# Side-chain swaps in a nanobody against serine/threonine protein phosphatase 1

The target is serine/threonine protein phosphatase 1 from the Rhizobium/Agrobacterium group: MSDSLARSREGSKAGRQPRPRVSMDIAEIPTYAIGDVHGRLDLLQKAEEAIVRDAEHLPGTKLIVMLGDYVDRGPQSAHVLSHLMDPAPEGFERICLAGNHEIVMLDYIDGWASYDDWMTMGAAELLRSYGLDPDHLPLVFRSGAQLDAFIRQSLPHTHIDFIRAMPIMLDTPDVVFVHAGIDPRVTLEEQADDDLAFIRQRFLESPLPLPKLIVHGHTPSDQPDVQPMRLNLDTRAFRSGKLSVARFWQGQVHLFST

The starting nanobody, with both chains numbered sequentially: QVQLVESGGGLVQAGGSLRLSCAASGRTFSTSTMGWFRQAQGKEREFVATISRSFGTTYYTNSVKGRFTISRDDATNTVYLQMNSLKPEDTAIYYCAADTRGTYLYPIPASLVNYWGQGTQVTVSS

All structures and outcomes here are computed predictions, and none has been checked by experiment.

## Round 1: S to R at position 54, F to D at 55, R to L at 101, S to R at 111

In the binder's CDR2, S54 hydrogen-bonds to target E93, and F55 packs against target M24, I29, T61, L63 and E93. In CDR3, R101 grazes target M85 and P87, while S111 hydrogen-bonds to target D161.

Predicted affinity is much lower, and the starting design remains the running best. No reliable pose emerges. One plausible cause is that D55 brings a negative charge into a largely nonpolar patch beside an acidic residue.

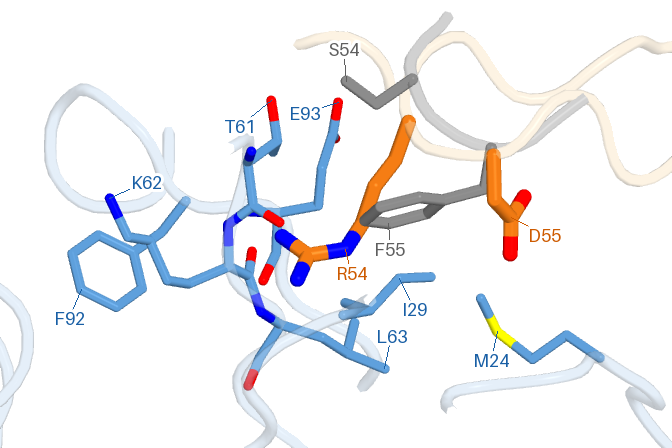
Binder swaps F to D at 55 and S to R at 54, overlaid on the earlier pose near target M24, L63 and E93, with old side chains gray, new ones orange and target residues blue. These views use one predicted model apiece and draw its polar contacts as dashes; the description keeps to bonds found in a majority of the models.

## Round 2: Y to E at position 104, L to I at 105, P to S at 107, L to V at 112

All four are CDR3 packing residues: Y104 meets target F162, L105 meets I95, P107 meets P20, and L112 meets T158 and F162.

The set is expected to reduce affinity sharply and is dropped. The model cannot place this variant with confidence. Charged or smaller side chains probably cover this hydrophobic surface poorly.

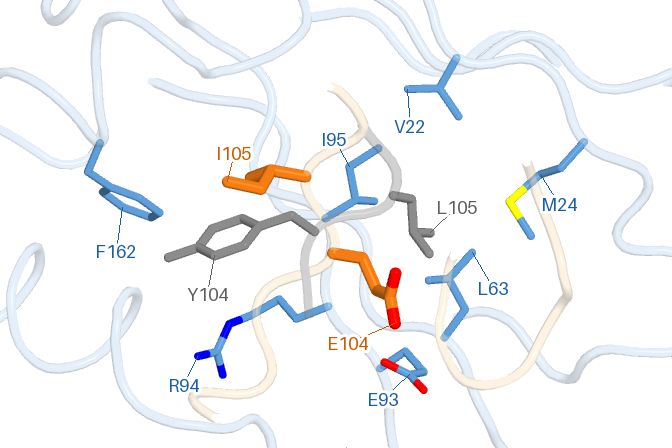
Binder swaps L to I at 105 and Y to E at 104, overlaid on the earlier pose near target I95 and F162.

## Round 3: S to D at position 54, Y to H at 59, Y to L at 106, L to I at 112

Binder Y106 spreads over target I95, A165, M166 and P167, and Y59 in CDR2 brushes target R21. Binder S54 and L112 hold their original contacts.

This variant is inferior by the score, so the start stands. Binder H59 packs on target P20, but L106 and I112 make only glancing contacts. Binder D54 hydrogen-bonds to target T61 yet puts its negative charge near target E93. Repulsion and looser packing may both contribute.

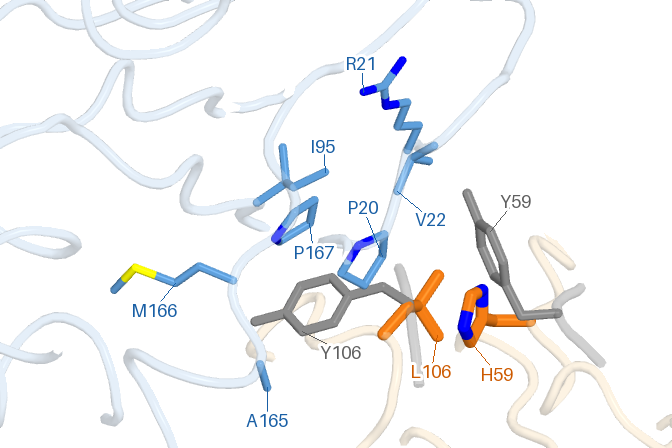
Binder swaps Y to L at 106 and Y to H at 59, near target P20, A165 and P167.

## Round 4: R to Y at position 101, G to V at 102, Y to I at 106

Binder R101 lies lightly against target M85 and P87, G102 has no stable partner, and Y106 covers the target from I95 to P167.

The swaps are predicted to impair binding and are not kept. Binder Y101 packs on target P87, V102 finds no partner, and I106 retains only target A165 and P167. Lost packing may matter, as may restricting a flexible glycine.

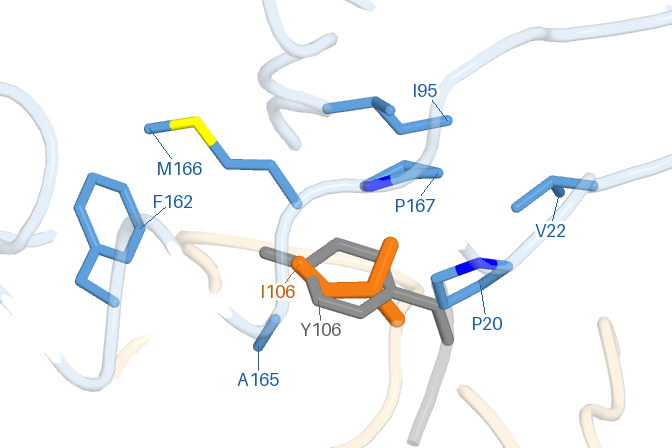
Binder swap Y to I at 106, near target I95, A165 and P167.

## Round 5: F to Y at position 55, T to L at 103, L to I at 112

Binder F55 sits among target M24, I29 and L63, T103 in CDR3 skims target E93 and R94, and L112 rests on target T158 and F162.

Predicted affinity is far lower, leaving the running best unchanged. There is no trustworthy pose to inspect. Tyrosine adds only a hydroxyl, but burying it among nonpolar groups could be costly.

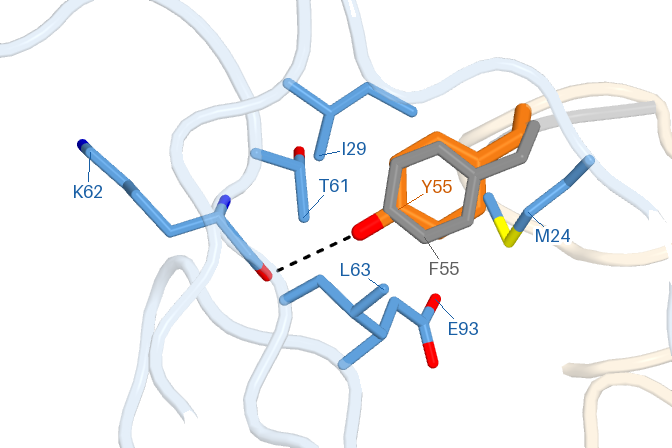
Binder swap F to Y at 55, near target M24, I29 and L63.

## Round 6: F to Y at position 55, R to L at 101, Y to L at 106

Binder F55 and Y106 each cover a hydrophobic target patch, around L63 and P167 respectively. Binder R101 only grazes the target.

By the score this combination is greatly inferior, and it is discarded. The pose is again uncertain. Every replacement of F55 has coincided with that result, which suggests a need for phenylalanine, although none is tested alone.

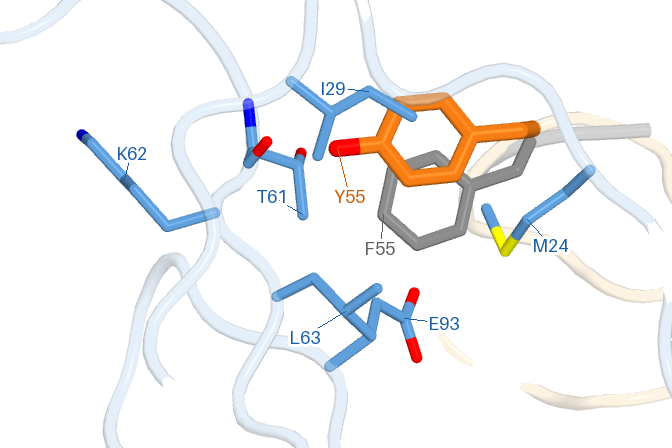
Binder swap F to Y at 55, overlaid on the earlier pose near target M24, T61 and L63.

## Round 7: T to Q at position 100, P to G at 107

In the binder's CDR3, T100 has no steady contact and P107 packs on target P20.

Predicted affinity is essentially unchanged, and the start remains the running best. Binder Q100 finds no partner, while G107 just reaches target A165. The proline's contact appears dispensable.

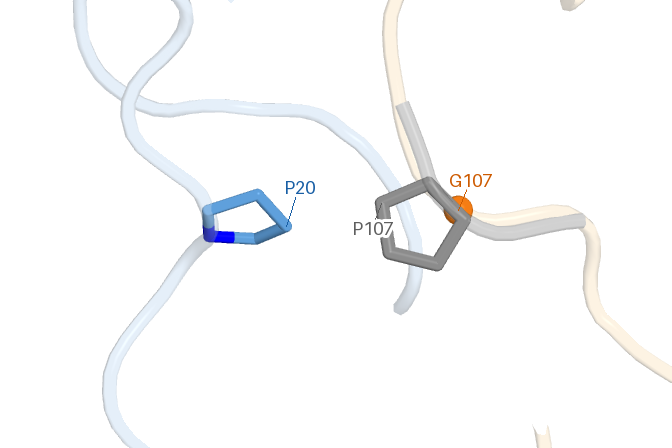
Binder swap P to G at 107, beside target P20.

## Round 8: Y to F at position 104, Y to V at 106

Binder Y104 leans on target F162, and Y106 lies across target I95, A165, M166 and P167.

The pair is expected to enhance affinity and becomes the running best. Binder F104 now packs on target M24, E93 and I95 and forms a backbone-to-backbone hydrogen bond with target R94. Binder L105 moves from target I95 to F162, and V106 touches only lightly.

Losing the hydroxyl and shrinking the neighbor may together let the ring settle into a nonpolar site. That could explain why smaller residues at 106 fared differently alongside Y104.

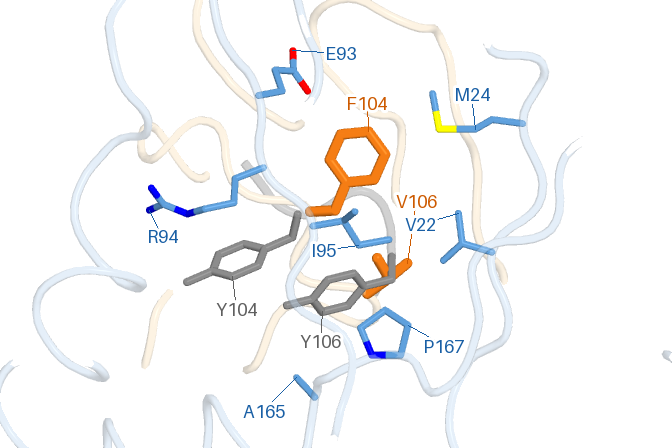
Binder swaps Y to V at 106 and Y to F at 104, near target M24, R94, I95 and P167.

## Round 9: R to Y at position 53, Y to V at 59, T to N at 103

In the running best, R53 of CDR2 forms a salt bridge with target E93, Y59 packs on target P20, and T103 brushes target L84, D86, R94 and F162.

These swaps are predicted to impair binding severely and are set aside. Binder Y53 hardly reaches target E93, V59 shifts to target V22, and N103 stays loosely engaged. Losing the charged partner for E93 is a likely contributor.

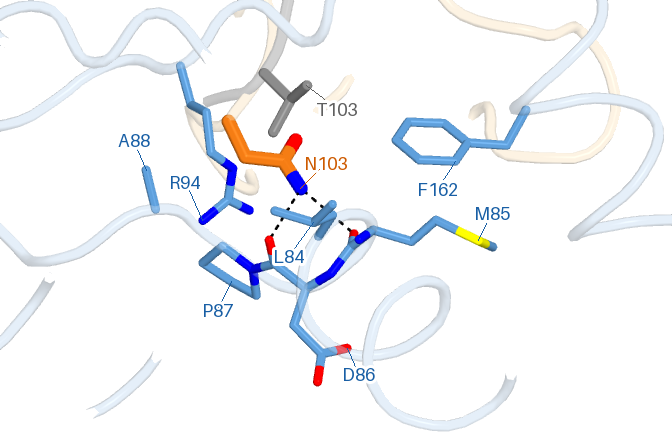
Binder swap T to N at 103, near target L84, D86 and R94.

## Round 10: T to H at position 57, R to Y at 101, L to F at 105, S to F at 111

Binder T57 in CDR2 skims target V22, S23 and M24. Binder R101 hydrogen-bonds to the backbone of target M85, L105 packs on target F162, and S111 bonds to target D161.

A large reduction in affinity is expected, so the round 8 design stays. No dependable pose is found. Four new rings may crowd the interface, and phenylalanine cannot replace serine's hydrogen bond.

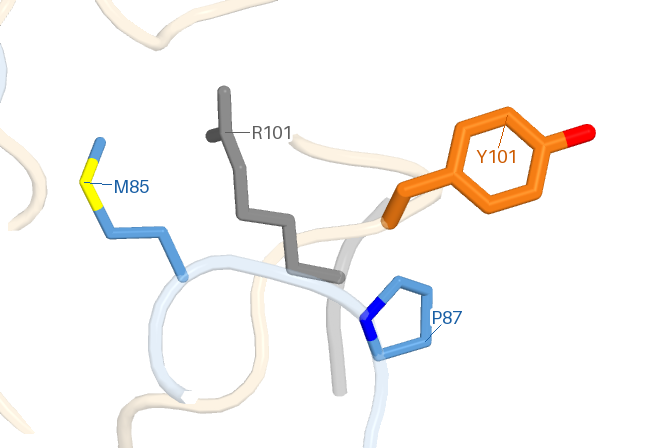
Binder swap R to Y at 101, near target M85 and P87.

## Round 11: S to N at position 52, R to V at 101, T to S at 103

Binder S52 in CDR2 grazes target E93, R101 bonds to the target's M85 backbone, and T103 sits loosely near target R94.

The score is about level, and the swaps are not carried forward. Binder N52 hydrogen-bonds to target E93, V101 packs on target M85 and F162, and S103 bonds to target R94 and the L84 backbone. However, binder R53 loses its salt bridge, so gains and losses may cancel.

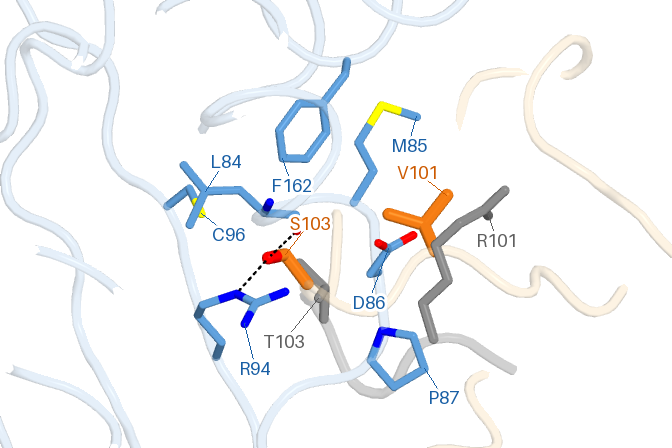
Binder swaps T to S at 103 and R to V at 101, near target M85, R94 and F162.

## Round 12: T to D at position 33, S to A at 54, T to L at 57, N to D at 114

Binder T33 in CDR1 and N114 in CDR3 lack steady contacts. Binder S54 hydrogen-bonds to target E93, and T57 only skims target V22 through M24.

Predicted affinity is higher, and all four swaps enter the running best. Binder L57 packs on target V22 and M24, while T103 gains a hydrogen bond to target R94 and packs on F162. These gains may outweigh A54's lost hydrogen bonds and D33's like charge near target E93. Binder D114 makes no stable contact.

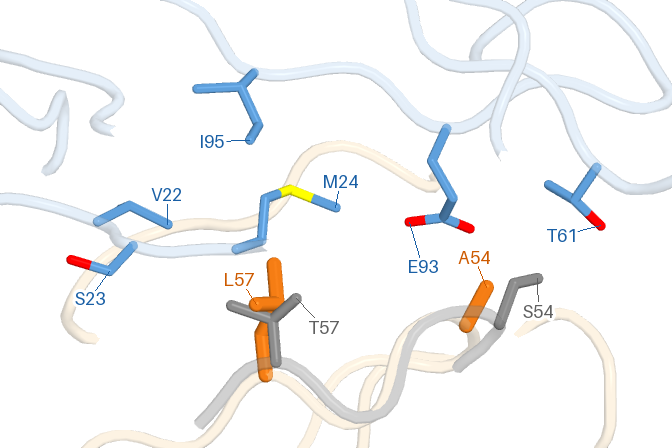
Binder swaps T to L at 57 and S to A at 54, near target V22, M24 and E93.

## Round 13: A to S at position 54, T to P at 100, I to L at 108

Binder A54 packs on target T61 and E93. In CDR3, T100 grazes target P87 and I108 has no regular partner.

The trio is predicted to improve binding and becomes the running best. Binder S54 regains its hydrogen bond to target E93, a plausible source of the gain. Binder P100 and L108 add no contacts, though proline may stiffen the loop.

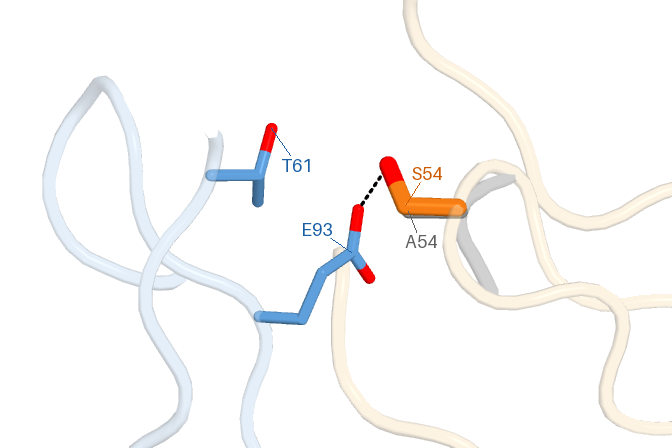
Binder swap A to S at 54, beside target T61 and E93.

## Round 14: R to K at position 101, S to G at 111, L to M at 112

Binder R101 packs on target M85 and bonds to the M85 and A88 backbones. Binder S111 bonds to target D161, and L112 covers target T158 and F162.

This variant is far inferior by the score and is not kept. Binder K101 retains only its backbone bond to target A88, G111 loses contact, and M112 moves to target M85. Binder T103 also leaves target F162. The hold on the target's helical surface probably loosens.

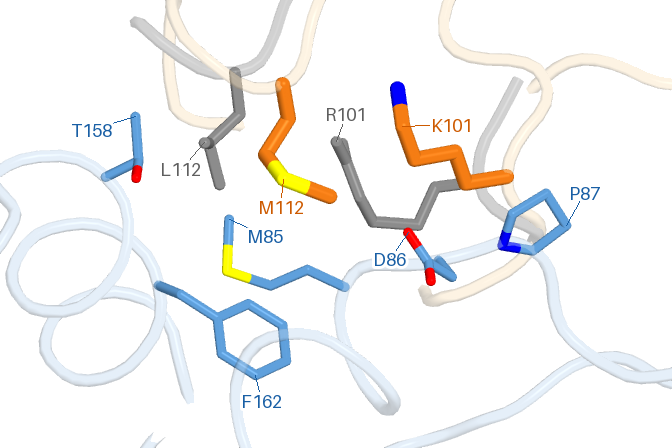
Binder swaps R to K at 101 and L to M at 112, near target M85, T158 and F162.

## What this target wants from a binder

The round 13 design is the overall best, with a confidently modelled interface and much higher predicted affinity than the start: QVQLVESGGGLVQAGGSLRLSCAASGRTFSTSDMGWFRQAQGKEREFVATISRSFGLTYYTNSVKGRFTISRDDATNTVYLQMNSLKPEDTAIYYCAADPRGTFLVPLPASLVDYWGQGTQVTVSS

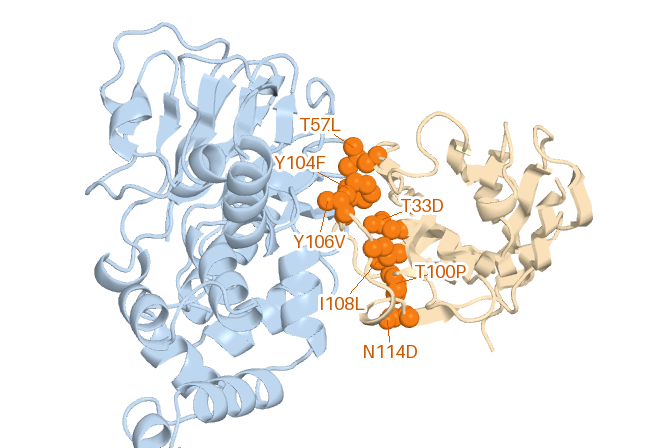
The whole final complex, with the target pale blue, the binder pale orange and side chains that differ from the start as orange spheres.

In CDR2, the predictions favor F55 against target M24, I29 and L63, with hydrophobic L57 over target V22 and M24. Target E93 is best met by the binder's positive R53 and small hydrogen-bonding S54.

In CDR3, they favor nonpolar F104, L105 and compact V106 across target V22, F162, A165 and P167. A hydroxyl at binder 103 suits target R94, while binder S111 and L112 engage target D161, T158 and F162. Binder R101 holds the target's M85 region, although valine is tolerated there alongside other swaps.

The predictions argue against polar groups at binder 55, charged residues at 54 or 104, and replacing R53, S111 or L112. Because the swaps always come in groups, each preference remains an inference.